The target is a bacterial quercetin 2,3-dioxygenase.

Target sequence: MIQVRKSNERGLAQHGWLNSKHTFSFAEYYDENFMGYGPLRVINEDRIQGGTGFDTHPHRDMEIISYVIDGELAHKDSMGNVAVIKPGEVQRMSAGTGVRHSEYNNIPGKETHFLQIWIKPDKIGVEPGYAQKNFADSFGCSDLILVASHKGRGGSITLNQDVDMYVAKAQDAGEKNHKTYPHRHLWVQVIKGDVQVDSNSLTAGDGAAITDVEALKLSWGKGAEFILFDMP

Starting nanobody, numbered sequentially along the chain: EVQLVESGGGLVQPGRSLTLSCAASGFTFNFSTQGWYRQAPGKQRELVAAIFDDLTSLADSVKGRFTISRDNAKNSIYLQMNSLRPEDTALYYCAREEYGVYGETPEVWGQGTQVTVSS

Modelled complex:
Amino acid sequence: MIQVRKSNERGLAQHGWLNSKHTFSFAEYYDENFMGYGPLRVINEDRIQGGTGFDTHPHRDMEIISYVIDGELAHKDSMGNVAVIKPGEVQRMSAGTGVRHSEYNNIPGKETHFLQIWIKPDKIGVEPGYAQKNFADSFGCSDLILVASHKGRGGSITLNQDVDMYVAKAQDAGEKNHKTYPHRHLWVQVIKGDVQVDSNSLTAGDGAAITDVEALKLSWGKGAEFILFDMP
Amino acid sequence: EVQLVESGGGLVQPGRSLTLSCAASGFTFNFSTQGWYRQAPGKQRELVAAIFDDLTSLADSVKGRFTISRDNAKNSIYLQMNSLRPEDTALYYCAREEYGVYGETPEVWGQGTQVTVSS
Repeated sequence: MIQVRKSNERGLAQHGWLNSKHTFSFAEYYDENFMGYGPLRVINEDRIQGGTGFDTHPHRDMEIISYVIDGELAHKDSMGNVAVIKPGEVQRMSAGTGVRHSEYNNIPGKETHFLQIWIKPDKIGVEPGYAQKNFADSFGCSDLILVASHKGRGGSITLNQDVDMYVAKAQDAGEKNHKTYPHRHLWVQVIKGDVQVDSNSLTAGDGAAITDVEALKLSWGKGAEFILFDMP
Repeated sequence: EVQLVESGGGLVQPGRSLTLSCAASGFTFNFSTQGWYRQAPGKQRELVAAIFDDLTSLADSVKGRFTISRDNAKNSIYLQMNSLRPEDTALYYCAREEYGVYGETPEVWGQGTQVTVSS
């Protein structure tokens, strides 16, 4: 079963310095049919202006992933991490018992474009944690690259949830038959280009929820960039 | 603006039970961790129990005696306190994070309800 979430049906938040599209209900945006999908709770596609960002703020009991599409996102947190996330990198912050962080675009005159993704952990009150990894050397092939998983297999970033997160950032057209299980919840999020999810055509900003399959057929055009979540 | 109101406190004998309620008013998504905290005289505030959907957590000092639950229809969380002891005497607060437009998640606190366990 496949349910398409069209890009133009997403919530919109505009605040001069921030343009955000909400795939799921978030802040003042509410859609009872899109409260999340499995453990996936937030996919916000943000564009923030240079010299602006999110001041220090707290989180608790959430796995928070940042994926930068263009520009840079500067991060500081209460654990003592100071980092800049660039295209081709994935950042994961496990808030656990509590963490505070800021997120800024420190590049004057350049917009930063990124996804912020929240995943419900499989346990309340874990120890806060941070990981960041550059996958740029793995991208460019026509394949799904595992960037995050529960145990960190294959060099992926660990998560406190049984979610496999794959990214495709392909130079050329390609296809894959992703093997899974009928009880798993799959989400495809398109960032750039054209992606076929089984018989459904998706473009930038579109998403799809998939359930009750043993395999998912994916195909994509040249230059496609998208994310597959395989979740409990 | 979310407001939290606790109720159900009172004076009870050791070994008895109480149920505390925390009702939220204002718009909420019910997707954040909510919790019960307590502060005894002269002590620091401590977490007693937390709930996030189907996930719960209890402080070691209350495991086996207290239970936390949620009623989405009433926008409320509850703390069932069984086998109460004098050391459970405290002002009990509920708290939750509220999602802000800028990603801030400040804690929102109730005013508290007093629980006194004494003969």

All structures and binding effects described here are computed, and none is measured.

The first candidate changes T to I at position 56, Y to F at position 102 and T to V at position 105. Predicted affinity falls sharply. Originally, binder T56 grazes target I124, Y102 rests against target H15 and W17, and T105 hydrogen-bonds to the target's P58 backbone. Each substitution removes a hydroxyl, but no reliable pose shows which matters. The starting nanobody remains the working design.

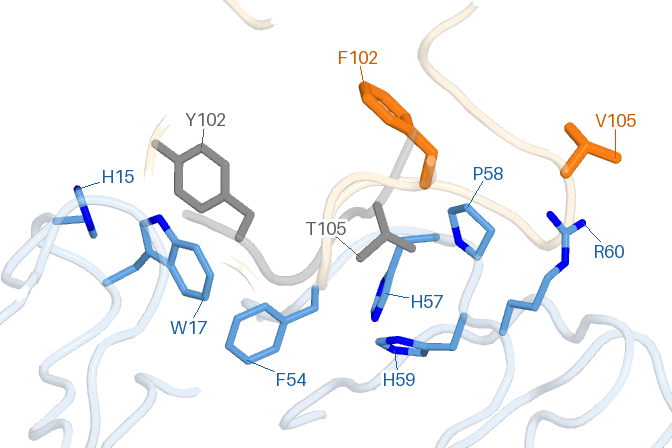
Y to F at position 102 and T to V at position 105, overlaid on the earlier pose, with old side chains gray, new ones orange and target residues, including H15, W17 and P58, blue. In every panel, a dashed line is a polar contact in that particular model; the discussion ignores those that don't recur across predictions.

With Y to E at position 99 and V to A at position 101, computed binding is about level, so neither is kept. Glutamate preserves tyrosine's contact with target W118, while alanine gives up valine's contacts with target H15 and E28, which therefore seem dispensable.

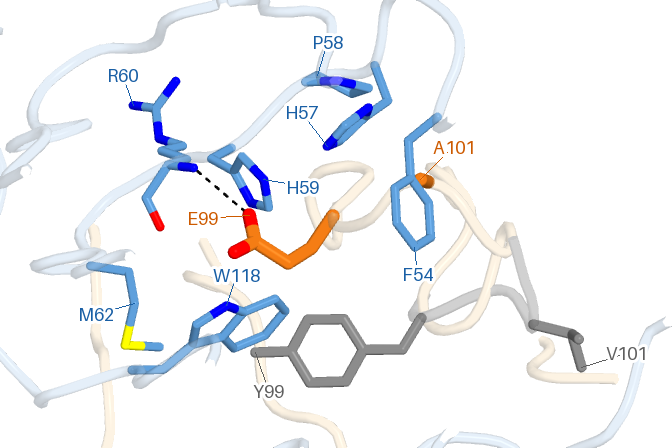
Y to E at position 99 and V to A at position 101 near target W118, with the old binder overlaid on the new pose.

Next come Y to P at position 102 and E to Q at position 104. Predicted affinity hardly moves, and the working design stays. Proline meets target F54 instead of H15 and W17, and glutamine loses a marginal contact with target H57. Position 102 apparently needs no aromatic ring.

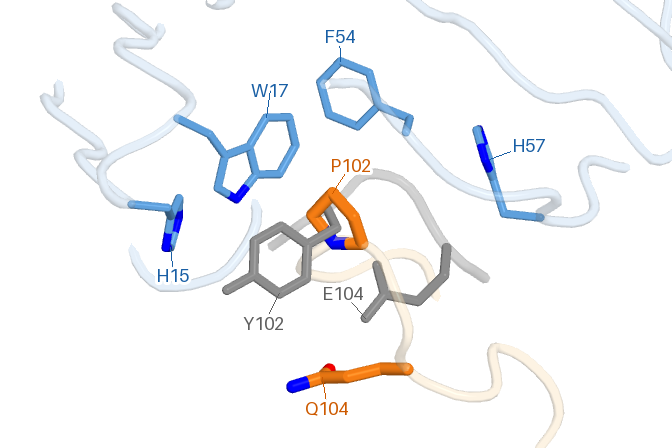
Y to P at position 102 and E to Q at position 104, with target H15, W17, F54 and H57.

Changing F to L at position 31, F to V at position 52 and D to Q at position 53 gives a much poorer predicted binder, with no dependable pose. In the working design, F31 touches target M35, F52 lies against target D61, M62, K120 and I124, and D53 forms salt bridges with target R41 and K120. Smaller hydrophobic side chains and a lost charge could both contribute.

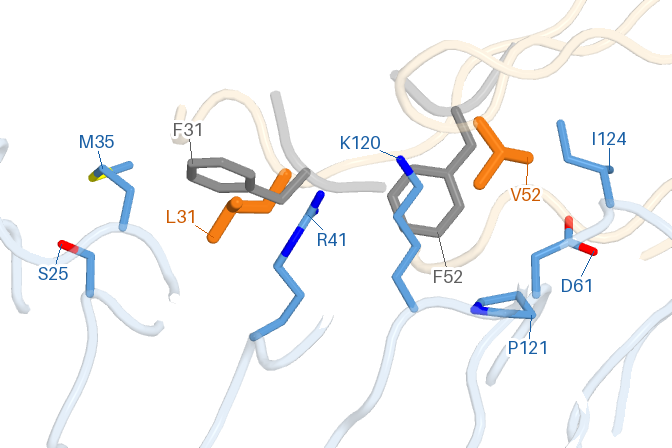
F to V at position 52 and F to L at position 31, overlaid on the earlier pose near target M35, D61 and K120.

For F to A at position 31 with L to I at position 55, the predicted effect is strongly negative, and the pose is uncertain. Alanine removes the ring that meets target M35. Isoleucine branches closer to the backbone than leucine, which may spoil the fit against target K120, D122, K123 and I124.

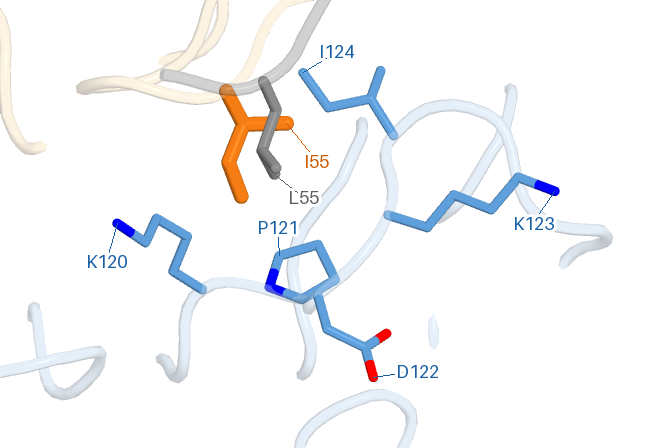
L to I at position 55, beside target K120 through I124.

Three CDR3 substitutions follow: G to K at position 100, G to S at position 103 and P to E at position 106. Computed binding goes up. Where glycine only grazes target H57, S103 makes a backbone hydrogen bond to it and touches target F54. Position 100 stays marginal beside target F26 and A27, and position 106 loses its faint contact with target P58. Binder E97 and Y99 gain contacts with target P58 and F26, respectively. Replacing flexible glycines may steady the loop, though no substitution is isolated. All three enter the working design.

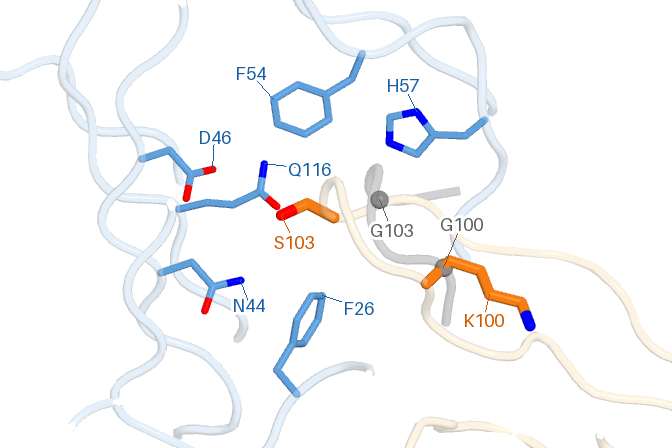
G to S at position 103 and G to K at position 100, with target F26, F54 and H57.

The next candidate carries F to E at position 52, Y to V at position 102 and T to W at position 105. Predicted affinity falls steeply, and no reliable pose emerges. Glutamate would put a negative charge where phenylalanine meets the target's acidic D61. Valine has less reach than Y102, which now spans target H15, W17, L18 and F54, and tryptophan removes the hydroxyl beside target P58.

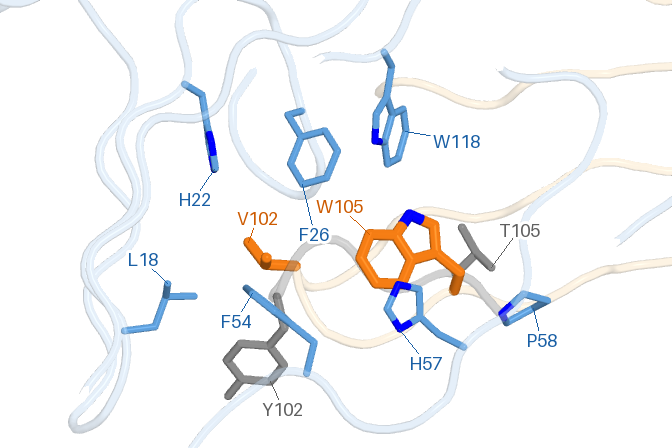
Y to V at position 102 and T to W at position 105, with target L18, F54 and P58.

With D to G at position 53 and L to F at position 55, computed binding goes far down. The binder cannot be placed with confidence, but glycine cannot form the salt bridges to target R41 and K120, and phenylalanine may be too bulky for leucine's site.

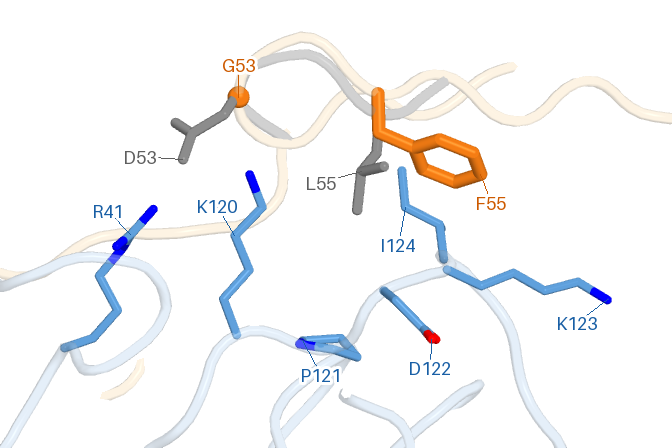
L to F at position 55 and D to G at position 53, overlaid on the earlier pose near target R41 and K120 through I124.

Pairing I to L at position 51 with L to Q at position 55 makes a much poorer predicted binder, again without a trustworthy pose. Binder I51 only brushes target I124, whereas L55 lies along K120 and D122 through I124. Isoleucine, phenylalanine and glutamine at 55 all accompany large losses, suggesting that leucine's shape and hydrophobicity both matter, although none is tested alone.

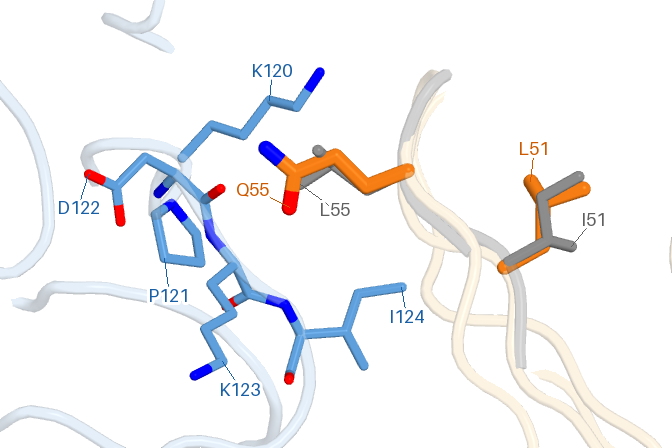
L to Q at position 55 and I to L at position 51, overlaid on the earlier pose beside target K120 through I124.

In CDR1, F to T at position 27 and N to P at position 30 have a negative predicted effect. Threonine loses the ring's contact with target Y30. Proline touches target M35, giving up asparagine's contacts with target F26 and A27, including a hydrogen bond to the A27 backbone. Binder F29 also leaves target F26 and Y30, and new contacts from binder F31 and V101 apparently do not compensate.

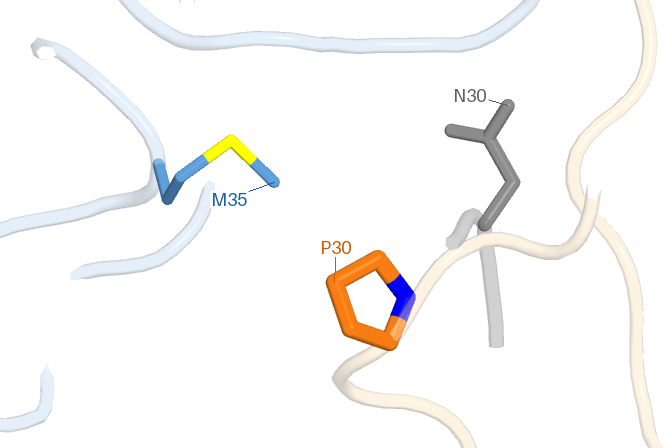
N to P at position 30 near target M35, with the old binder overlaid on the new pose.

Another candidate combines T to H at position 33, S to D at position 103 and T to F at position 105. Predicted affinity falls greatly. Histidine keeps the hydrogen bond to target D61 and adds one to R60. Binder D103 and F105 still touch target H57 and P58, respectively, but both hydrogen bonds there disappear, which may outweigh the gains.

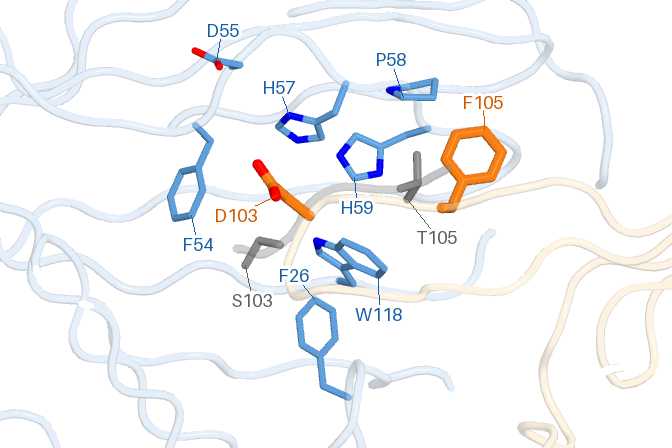
S to D at position 103 and T to F at position 105, with target F54, H57 and P58.

After F to M at position 52 and Y to F at position 102, computed binding is essentially unchanged, and neither is adopted. Methionine keeps target K120 and I124 while trading D61 and M62 for P121. Phenylalanine exchanges target W17 for A13. A long hydrophobic side chain seems adequate at 52, and the hydroxyl at 102 looks optional.

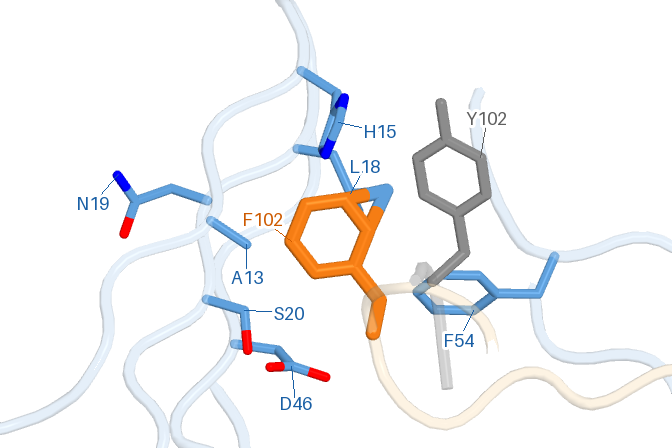
Y to F at position 102, with target A13, H15, L18 and F54.

With A to M at position 50 and E to K at position 104, computed binding goes down. Alanine skims target I124, and the larger methionine adds only faint contacts with R60 and D61. Lysine keeps target H57 and reaches F54, but loses glutamate's hydrogen bond to the D55 backbone. Either the added bulk or the reversed charge could be responsible.

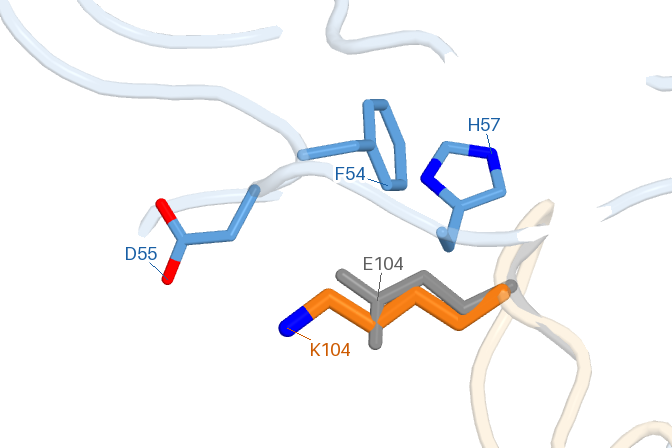
E to K at position 104, with target F54, D55 and H57.

Next are S to Y at position 57 and E to P at position 104. Predicted affinity rises. Tyrosine, like serine, meets target I124 but offers a broader surface, and binder A50 now settles against I124 too. Proline gives up the bond to target D55 and lies against F54 and H57. Lysine makes those same contacts, so they cannot alone explain the gain; a stiffer loop or the new aromatic ring might. Both substitutions join the working design.

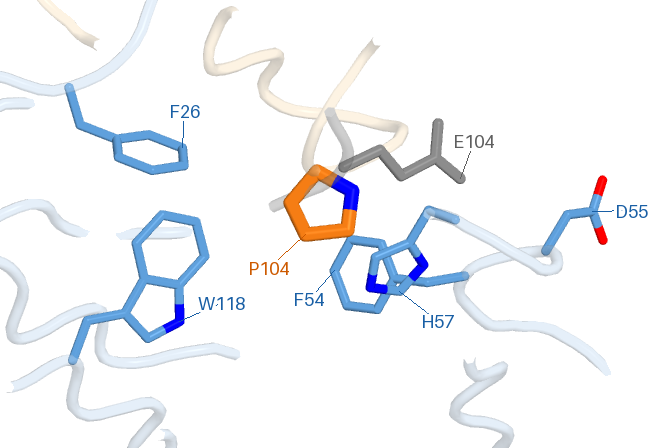
E to P at position 104, with target F54, D55 and H57.

Changing F to L at position 27, Y to F at position 102 and S to I at position 103 has a roughly neutral predicted effect, and the working design stands. The three positions lose, respectively, contact with target Y30, contact with target L18 and the hydrogen bond to target H57. None of these appears essential here.

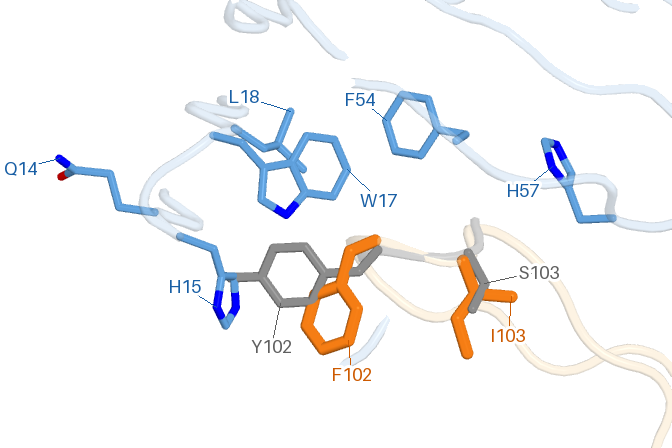
Y to F at position 102 and S to I at position 103, with target H15, W17, L18 and H57.

With Y to P at position 102 and P to Q at position 104, predicted affinity holds about steady, so neither is kept. Proline retains target H15 and W17 but loses L18, and glutamine retains target F54 and H57. Proline at 104 is thus replaceable in this setting, hinting that binder Y57 contributes to the earlier gain.

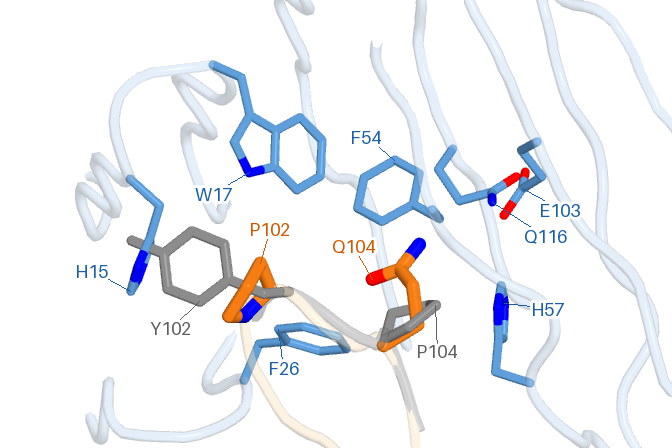
P to Q at position 104 and Y to P at position 102, with target H15, W17, F54 and H57.

A candidate with F to L at position 52, Y to P at position 102 and E to L at position 107 is a poorer predicted binder. Binder L52 keeps target K120 and I124 but loses D61 and M62, while position 107 loses target P58. Proline at 102 repeats its previously tolerated contacts, so suspicion falls on the leucines. Methionine at 52 loses the same contacts without evident cost, so those losses are an incomplete explanation.

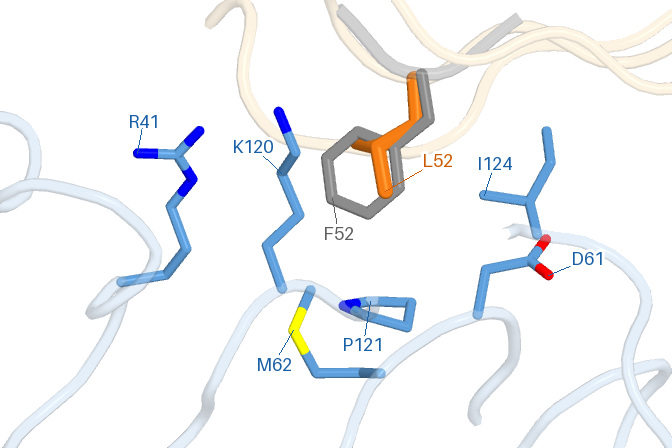
F to L at position 52, with target D61, M62, K120 and I124.

The best design overall carries S to Y at position 57, G to K at position 100, G to S at position 103, E to P at position 104 and P to E at position 106. It is a far better predicted binder than the start, with a confidently modelled interface.

Final sequence: EVQLVESGGGLVQPGRSLTLSCAASGFTFNFSTQGWYRQAPGKQRELVAAIFDDLTYLADSVKGRFTISRDNAKNSIYLQMNSLRPEDTALYYCAREEYKVYSPTEEVWGQGTQVTVSS

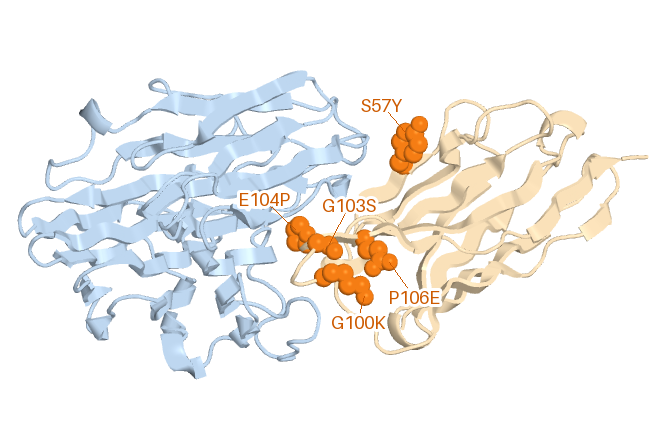
The final complex, with the target pale blue, the binder pale orange and side chains that differ from the start as orange spheres.

The predictions favor a CDR2 fitted to the target's K120 to I124 stretch: a large hydrophobic residue, F or M, at binder position 52, aspartates at 53 and 54 for salt bridges, leucine at 55 and probably tyrosine at 57. In CDR1, they favor keeping F29 against target Y30 and M35, and N30 bonded to the target backbone.

In CDR3, they favor threonine at 105, bonded to the target's P58 backbone, the combination of K100, S103 and E106, and an uncharged P or Q at 104 against target F54 and H57. Positions 99, 101 and 102 appear more permissive.

Because every candidate combines substitutions, these preferences remain inferences. The predictions argue against a short or acidic side chain at 52, removing the charge at 53, replacing L55 or T105, shrinking F31, and pairing a bulky residue at 50 with a positive charge at 104.